Sequence changes in a nanobody against a bacteriophage Gp15 family protein

The target was a bacteriophage Gp15 family protein from Bacillota: MYNFLLDSLPDEYEGYLIRTDYRVGIQISQALEDEELTPQERLAVAFSLLYGEGAPPVQTAYRGLTWFLNAGNPPEEEGEPGGAGQEETGIRFFSFDYDATRLYSGFRRMYHIDLDKTPMHWFRFLALLGDLGECAFTQVVHYRTADLSKMDKETRRTYQRMRHKYALPQPESEESKAFMEKLLTPSSDDHSVGT

The starting nanobody, numbered sequentially from its first residue: QVQLVESGGGLVQAGGSLRLSCAASRSFFWINSMGWYRQAPGKQRELVADISRSGSTIYADSVKGRFTIARDNAKNTAYLQMNSLKPEDTAVYYCNAQVLGWWSRQLWGQGTQVTVSS

The predicted pose of the binder on its target:
């Protein structure tokens, strides 16, 4: 975890220079979700975006990509046997494509930041994204993710309609979904990276 | 690295009070909801209380008026104030959070024993 008050944000991974502007991070995210690309093509594009022409060997490049997408946080610890569980639902709740205008206006309104004109390190962008208050973007996220079983009948009907209206495209293949889940939930088994 | 850290359980006399807390050890984009479920021996796990990011709350009928849930979004922490405790409140209390990172996830705490003696 970087202390944004004390630490310089990183511009390299294990000695390899990286491109850190938030728009590069957005482009990487879009490439990794591109259903017209194979998983191998998605990684190749992501490495080119992140490292430019100076990409490290594939195993290092993959670790750096995972690290970069997780805002410089270490990989999650391997799940403890019999410990507190995570249940991965795999529900995609936002898209830099479909929510672009809402994200732009959210940053404009909440932070007075014009994203079109403001260079920003990807880690800083993710921190601000996660701190967005109530705005059009976070309301759409709430429609997509709220637990309908906890609502009264009238509210549930409204949310069902809005969830349909703001639905995101589903991944077309289980291979594509599994690829993204593996990339974004790194394993402590470093030699079993599924590239 | 994402864990729910629970605290605050224990043994208390009927009519007493306890306060549970649950903190996410690391923040994702945001924590959409936080809450508690409880499970008594031989019973199904049941919702106790839930609070959304916007502060909307839900309580089980059996705890309304006695329990209060609150959250501190800056600390990614929820609190359950349990007043007027009864022996039937005895259970393991599990913190639950819906976490929105790249994907939505449900996280569960390890559980905190609450025992109310008569």
């Amino acid at each position: 975890m970087y202390n944004f008050l004390l630490d310089s944000l990183p511009d390299e991974y294990e000695g390899y220079l990286i491109r850190t502007d938030y728009r590069v991070g957005i482009q990487i995210s879009q490439a990794l979700e591109d259903e017209e690309l194979t998983p191998q093509e998605r990684l190749a594009v992501a490495f080119s975006l992140l490292y430019g022409e100076g990409a490290p060997p594939v195993q290092t490049a993959y670790r750096g990509l995972t690290w970069f997408l997780n805002a410089g946080n270490p990989p999650e610890e391997e799940g403890e046997p019999g410990g507190a569980g995570q249940e991965e639902t795999g529900i995609r709740f936002f898209s830099f494509d479909y929510d672009a205008t809402r994200l732009y206006s959210g940053f404009r309104r909440m932070y007075h930041i014009d994203l079109d004109k403001t260079p920003m390190h990807w880690f800083r962008f993710l921190a601000l994204l996660g701190d967005l208050g109530e705005c059009a973007f976070t309301q759409v996220v709430h429609y997509r993710t709220a637990d309908l079983s906890k609502m009264d009948k009238e509210t549930r009907r409204t949310y069902q309609r809005m969830r349909h209206k703001y639905a995101l495209p589903q991944p077309e293949s289980e291979e594509s979904k599994a690829f993204m889940e593996k990339l974004l939930t790194p394993s402590s088994d470093d030699h079993s990276v599924g590239t | 690295q994402v864990q729910l850290v629970e605290s605050g359980g224990g043994l208390v006399q009927a009519g007493g009070s306890l306060r549970l807390s649950c903190a996410a050890s690391r923040s994702f984009f945001w924590i959409n909801s936080m809450g508690w479920y409880r499970q008594a021996p031989g019973k199904q796990r049941e919702l106790v209380a839930d609070i959304s990011r916007s502060g909307s709350t839900i309580y089980a009928d059996s705890v309304k008026g006695r329990f209060t849930i609150a959250r501190d979004n800056a600390k990614n922490t929820a609190y359950l104030q349990m007043n007027s405790l009864k022996p039937e409140d005895t259970a393991v209390y599990y913190c639950n959070a819906q976490v929105l990172g790249w994907w939505s996830r449900q996280l569960w705490g390890q559980g905190t024993q609450v025992t109310v003696s008569s």

Every structure and every statement about binding below came from computation, not from experiment.

1. The first round made three swaps in the starting design: F to W at position 29 in CDR1, and Q to Y at position 98 and G to M at position 101 in CDR3. The old residues' contacts were unknown, because the starting design's predicted placement was unsettled. The variant's affinity probably sank below that of the best design so far, which stayed unchanged. Its own placement was also unsettled, so no contact explains the result. All three swaps added bulk, which may have been hard to accommodate.

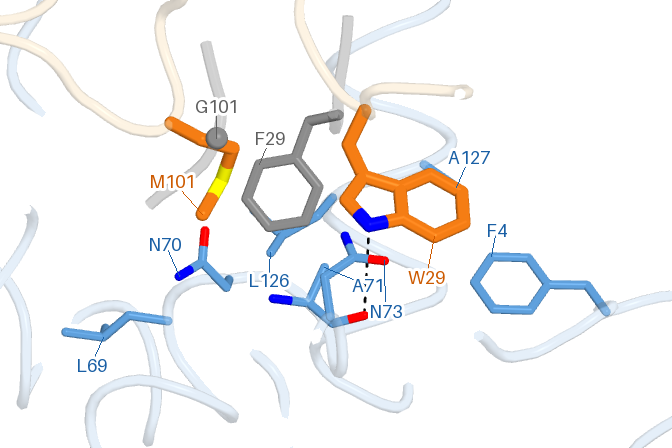
Close-up of F to W at position 29 and G to M at position 101, the old binder laid onto the new pose, with old side chains gray, new ones orange and target residues including L69, N70, A71 and L126 blue. Only one of the repeated predictions is pictured each time, with dashes for its possible hydrogen bonds; only those that persist from model to model count as bonds in the text.

2. The next round swapped D to M at position 50, in CDR2. What D50 touched was still unresolved. The swap likely disfavored complex formation, and D50 was kept. M50 had no dependable contacts either. The change removed a negative charge, which could have mattered if a positive target residue lay nearby, but the model could not show this.

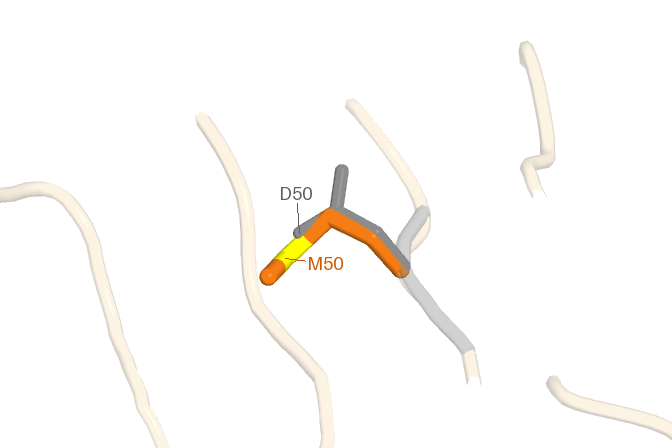
Close-up of D to M at position 50, the old binder laid onto the new pose, with no target residue close enough to be drawn.

3. This round swapped W to R at position 30, in CDR1. W30's contacts could not be read from the unsettled starting model. With R30, the complex was predicted to form more readily, and the swap was carried forward. The binder now had a clear predicted placement, in which the R30 side chain hydrogen-bonded to the backbone of the target's G130 and L132 and lay against G130. A long, polar, charged side chain is well suited to reaching exposed backbone, which may be why it helped.

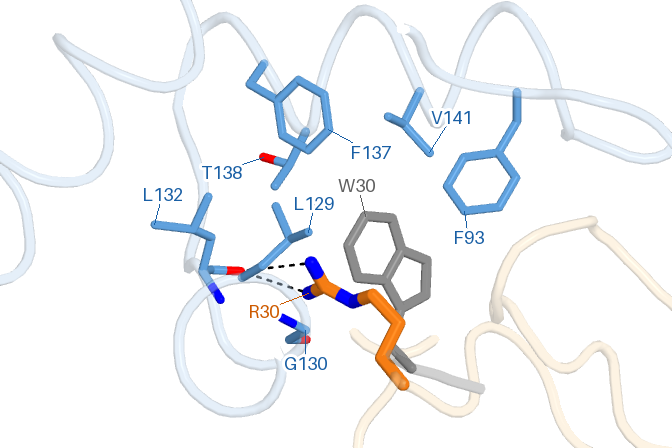
Close-up of W to R at position 30, with the target's G130, L132, F137, T138 and V141 among the residues drawn.

4. Three neighboring CDR3 residues changed together: L to F at position 100, G to E at position 101 and W to R at position 102. L100 had rested on the target's F93 and T145, and G101 had only grazed F93 and F94. W102 had been buried among S29, L69, F94, F96, W122 and L184, its side chain also hydrogen-bonded to the backbone of L69. The binding outlook was likely strongly negative, and none of the swaps was kept. The predicted placement was lost. Putting charge into a largely hydrophobic pocket is a plausible cause, though the three swaps cannot be separated.

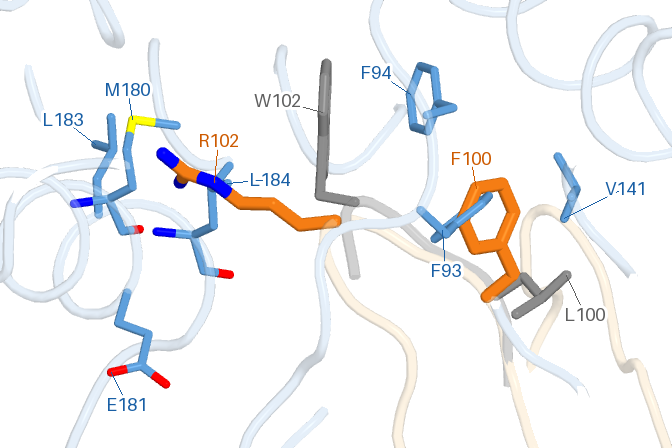
Close-up of W to R at position 102 and L to F at position 100, the variant laid onto the earlier design's pose, with the target's F93, F94, M180 and L184 among the residues drawn.

5. CDR3 changed again, with L to N at position 100, W to Y at position 103 and S to I at position 104. L100 packed against the target's F93 and T145, and W103 against G90, I91, R92, M180, E181 and L184. S104 paired backbone to backbone with I91 and touched T145. The variant's affinity probably fell far below that of the best design so far, which was retained. No reliable contacts remained. Polar N100 facing F93 may have contributed, but the round did not isolate it.

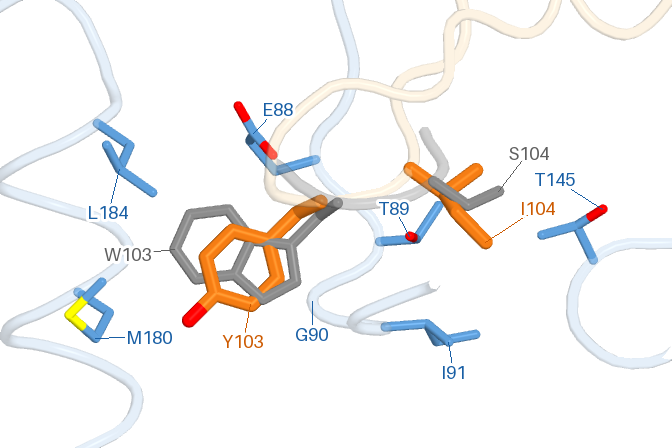
Close-up of W to Y at position 103 and S to I at position 104, with the target's G90, I91, T145, M180 and L184 among the residues drawn.

6. Here G became I at position 101 and W became V at position 102. G101 made only slight contact with the target's F93 and F94, while W102 filled the pocket of S29, L69, F94, F96, W122 and L184 and hydrogen-bonded to the backbone of L69. The pair likely disfavored complex formation strongly, and both swaps were dropped. The binder lost its settled placement. V102 is hydrophobic but much smaller than tryptophan and cannot hydrogen-bond through its side chain, so it may have left the pocket poorly filled.

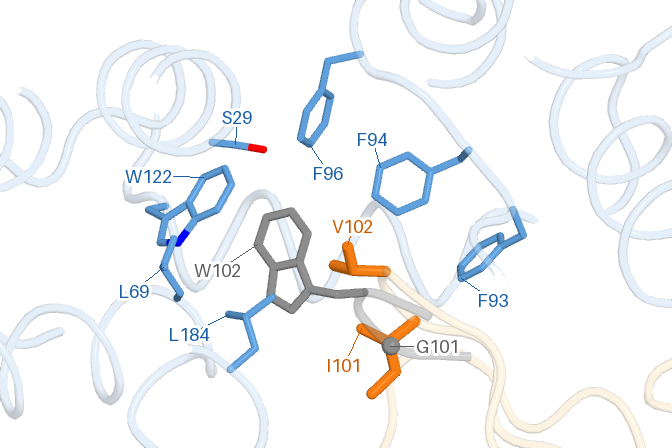
Close-up of W to V at position 102 and G to I at position 101, the variant laid onto the earlier design's pose, with the target's S29, L69, F94, F96, W122 and L184 among the residues drawn.

7. This round paired F to N at position 28, in CDR1, with G to V at position 101. F28 lay against the target's A71, and G101 skimmed F93 and F94. With both swaps, the complex was predicted to form far less readily, and neither was carried forward. No trustworthy contacts were left to compare. Replacing a hydrophobic ring with a polar side chain may have hurt, as may bulk at position 101.

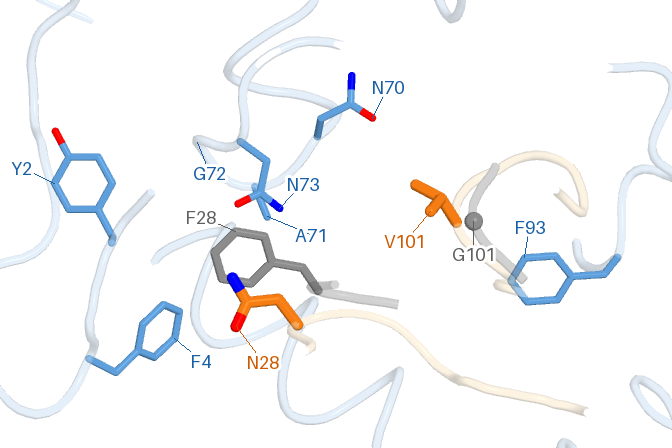
Close-up of F to N at position 28 and G to V at position 101, with the target's N70, A71, N73 and F93 among the residues drawn.

8. Two CDR3 swaps followed: W to Y at position 103 and Q to N at position 106. W103 packed on the target's G90, I91, R92, M180, E181 and L184; Q106 just reached E87 and E88. The binding outlook was likely positive, and both swaps were carried forward. Y103 kept all those contacts except L184 and gained a hydrogen bond to E33, while N106 had no lasting contact. Tyrosine's combination of ring and hydroxyl probably suited this mixed surface. Y103 was therefore unlikely to be what sank round 5.

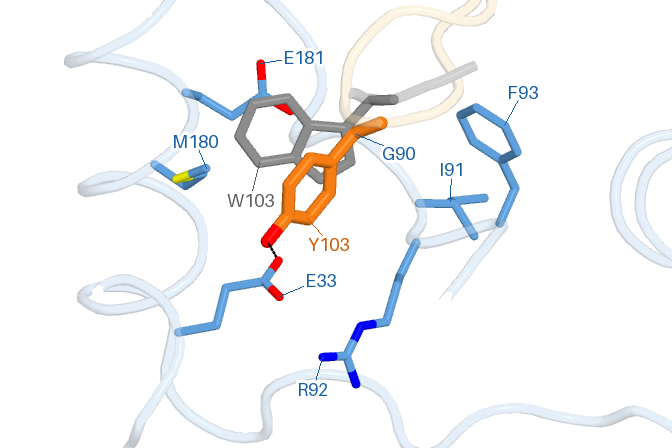
Close-up of W to Y at position 103, with the target's E33, G90, I91, R92, M180 and E181 among the residues drawn.

9. The swaps were F to I at position 28, S to T at position 104 and R to K at position 105. F28 packed on the target's F94 and L126. S104 shared a backbone pairing with I91 and touched I91 and F93, while R105 lay on G90 and formed a salt bridge with E181. The variant's affinity probably stayed level with the best design so far, which was left as it was. T104 kept the pairing, and its side chain added a hydrogen bond to the backbone of I91. I28 and K105, however, made only marginal contacts, so gains and losses may have cancelled.

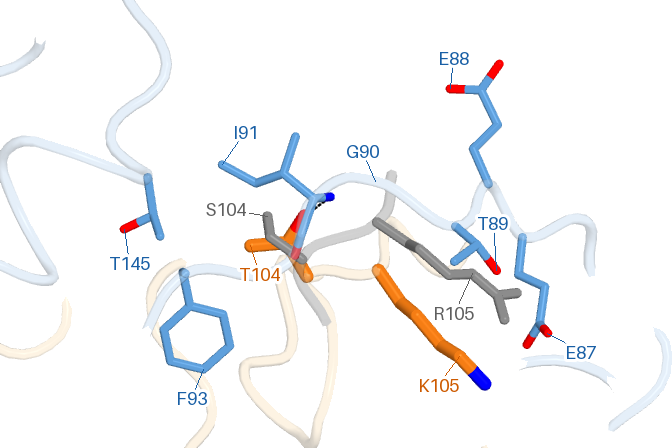
Close-up of S to T at position 104 and R to K at position 105, with the target's E87, G90, I91, F93 and T145 among the residues drawn.

10. R became G at position 26, F became Y at position 29 and Y became R at position 103. R26 hardly met the target's N73. F29 packed on F93, L129, G130 and F137, and Y103 touched G90, I91, R92, M180 and E181 while hydrogen-bonding to E33. Together the swaps likely disfavored complex formation strongly, and all were rejected. The placement dissolved. R103 would have brought positive charge close to the target's R92, one possible cause among three changes.

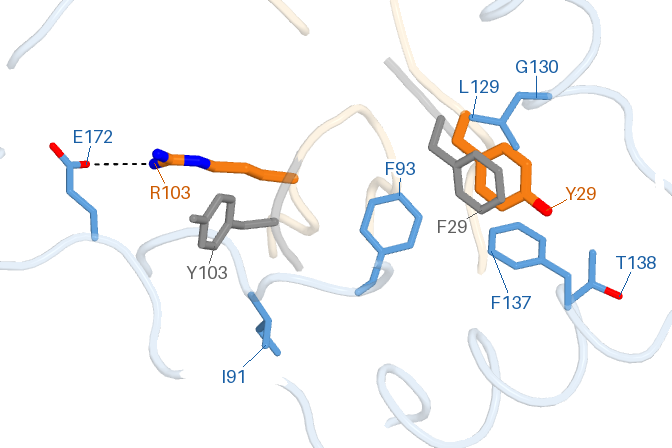
Close-up of Y to R at position 103 and F to Y at position 29, with the target's I91, F93, L129, F137 and E172 among the residues drawn.

11. A single swap, Y to W at position 103, was tested with N106 in place. Y103 had the contacts described in round 10. With W103, the complex was predicted to form less readily, and Y103 stayed. The tryptophan kept the packing and regained L184, but the hydrogen bond to E33 disappeared, as did S104's packing on I91. Here the swap stood alone, supporting the inference that tyrosine's hydroxyl was useful.

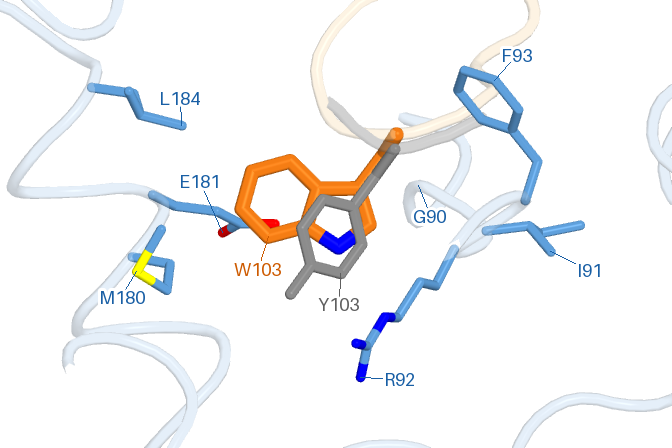
Close-up of Y to W at position 103, with the target's G90, I91, R92, M180, E181 and L184 among the residues drawn.

12. This round combined R to K at position 26, F to V at position 28 and L to I at position 107. R26 had a faint contact with the target's N73, F28 packed on F94 and L126, and L107 had no stable contact. The binding outlook was likely negative, and the swaps were not kept. V28 touched nothing steadily, and neighboring F29 lost F93 and L129. Valine may simply have been too small to cover this hydrophobic patch.

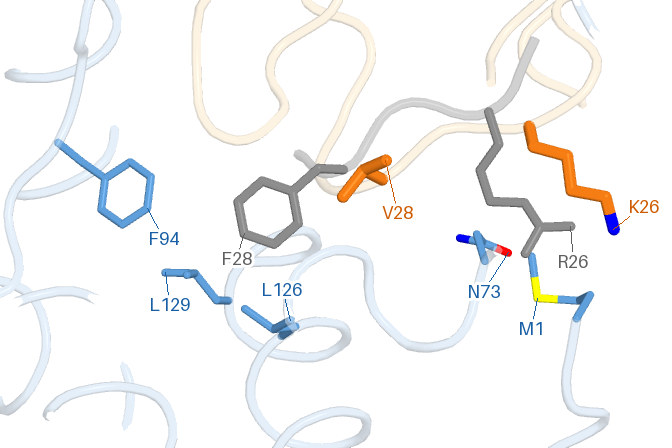
Close-up of F to V at position 28 and R to K at position 26, with the target's M1, N73, F94, L126 and L129 drawn.

13. The CDR3 swaps were N to Y at position 96, Y to V at position 103 and S to N at position 104. N96 lightly met the target's K150. Y103 packed around G90, I91, R92, M180 and E181 with its hydrogen bond to E33, and S104 held its backbone pairing with I91. The variant's affinity probably dropped far below that of the best design so far, which remained in place. No settled contacts survived. V103 lacked both ring and hydroxyl, a likely but unisolated weakness.

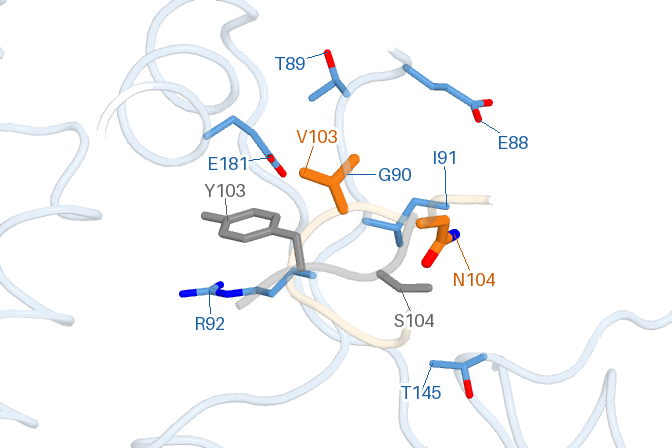
Close-up of Y to V at position 103 and S to N at position 104, the variant laid onto the earlier design's pose, with the target's G90, I91, R92, T145 and E181 among the residues drawn.

14. One CDR1 residue changed, N to E at position 32. N32 hydrogen-bonded to the target's T145. The swap likely left complex formation unaffected, and it was not carried forward. E32 had no steady contact, and S104 no longer packed on I91. The lost hydrogen bond was apparently worth little in the prediction.

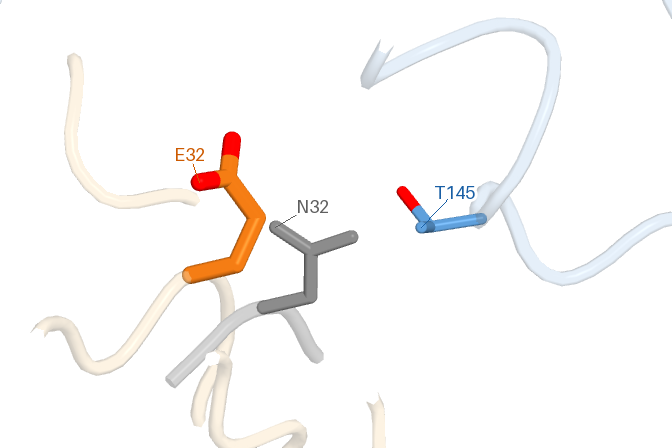
Close-up of N to E at position 32, with the target's T145 drawn.

15. F became W at position 28, N became H at position 32 and D became E at position 50. F28 packed on the target's F94 and L126, N32 hydrogen-bonded to T145, and D50 formed a salt bridge with K150. With these swaps, the complex was predicted to form far less readily, and all three were discarded. The placement was lost. E50 kept the negative charge, so loss of charge cannot be the explanation; the added bulk of W28 is one possibility.

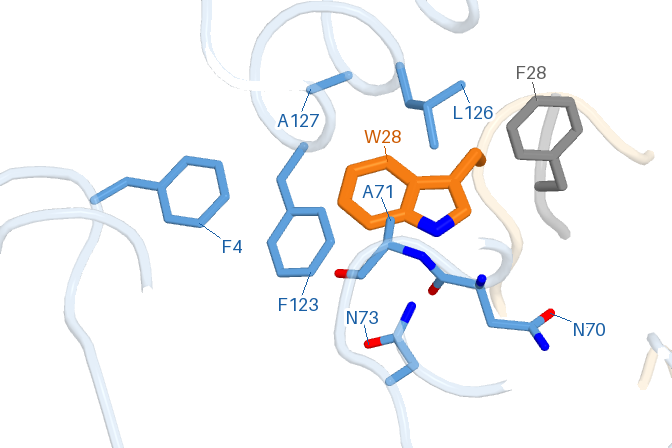
Close-up of F to W at position 28, the variant laid onto the earlier design's pose, with the target's N70, A71, F123 and L126 among the residues drawn.

16. This round joined F to I at position 28, N to E at position 32 and R to K at position 105. F28 packed on the target's F94 and L126, N32 hydrogen-bonded to T145, and R105 bridged to E181 while resting on G90. The binding outlook was likely positive, and all three swaps were carried forward. I28 now packed on N70, E32 brushed H142, and K105 formed a salt bridge with E87. Elsewhere, R53 gained a salt bridge with D131, and Y103 a hydrogen bond to E172. These new polar and charged contacts may have outweighed the lost packing on T145 by Q98 and L100.

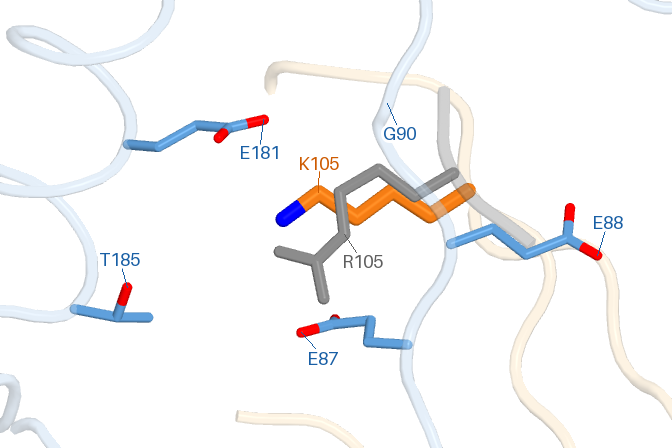
Close-up of R to K at position 105, with the target's E87, E88, G90, E181 and T185 drawn.

17. The swaps were D to R at position 50, L to V at position 100 and Y to F at position 103. D50 bridged to the target's K150, and L100 packed on F93. Y103 touched G90, I91, R92, E172, K177, M180 and L184 and hydrogen-bonded to E172. The variant's affinity probably sank far below that of the best design so far, and nothing was carried forward. Its placement was unsettled. R50 would have set positive charge against K150, a plausible cause, though F103 also lost the hydroxyl.

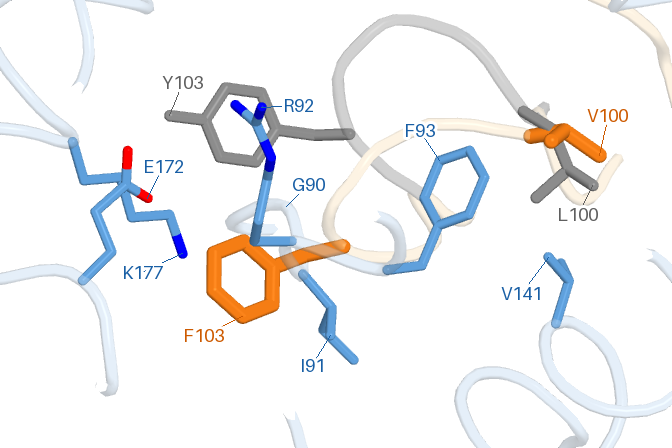
Close-up of Y to F at position 103 and L to V at position 100, the variant laid onto the earlier design's pose, with the target's G90, I91, R92, F93, E172 and K177 among the residues drawn.

18. R became W at position 30, I became T at position 31 and S became T at position 104. R30 hydrogen-bonded to the backbone of the target's G130 and L132, I31 had no steady contact, and S104 paired with I91 while packing on F93 and T145. The set likely favored complex formation, and all three swaps were carried forward. W30 packed on G130, F137, T138 and V141, and T104 added a side-chain hydrogen bond to the backbone of I91. T31 still touched nothing steadily. The broad hydrophobic surface of W30 may have repaid the lost hydrogen bonds, which R53 partly replaced by bonding to the backbone of L132.

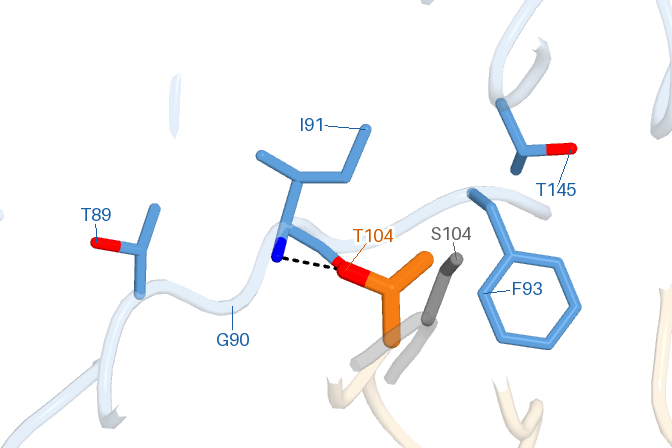
Close-up of S to T at position 104, with the target's T89, G90, I91, F93 and T145 drawn.

The design from round 18 was the overall best, predicted to bind far better than the starting nanobody: QVQLVESGGGLVQAGGSLRLSCAASRSIFWTESMGWYRQAPGKQRELVADISRSGSTIYADSVKGRFTIARDNAKNTAYLQMNSLKPEDTAVYYCNAQVLGWYTKNLWGQGTQVTVSS

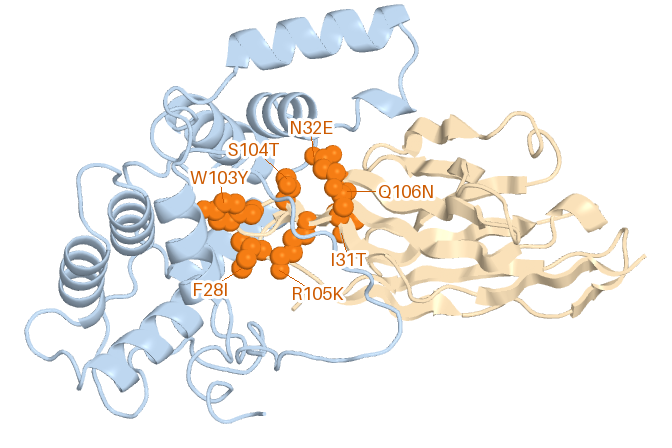
The whole final complex, with the target pale blue, the binder pale orange and the side chains that differ from the start shown as orange spheres.

The predictions favored a binder whose CDR3 anchors in the target's hydrophobic groove. W102 filled the pocket of S29, F94, F96, W122 and L184, and both replacements, R and V, came in rounds that fared far worse. L100 faced F93, and no substitute for it succeeded. G101 seemed best left small. None of these three positions was tested alone.

Position 103 called for a ring with a hydroxyl: tyrosine outdid tryptophan in a direct comparison, while F, R and V failed only in company. At position 104, serine or threonine suited the edge at I91; I and N appeared only in losing sets. Position 105 accepted either positive side chain near E87 and E181.

In CDR1, F29 belonged against F93, L129 and F137. Position 28 tolerated isoleucine, but sets carrying N, V or W there lost ground. Position 30 worked as arginine or tryptophan in different settings, and position 32 as N or E. In CDR2, D50 was worth keeping opposite K150, since M, E and R all accompanied losses.

What the predictions warned against was charge in the W102 pocket, bulk at position 101 and positive charge facing K150, although the evidence for each came from combined swaps.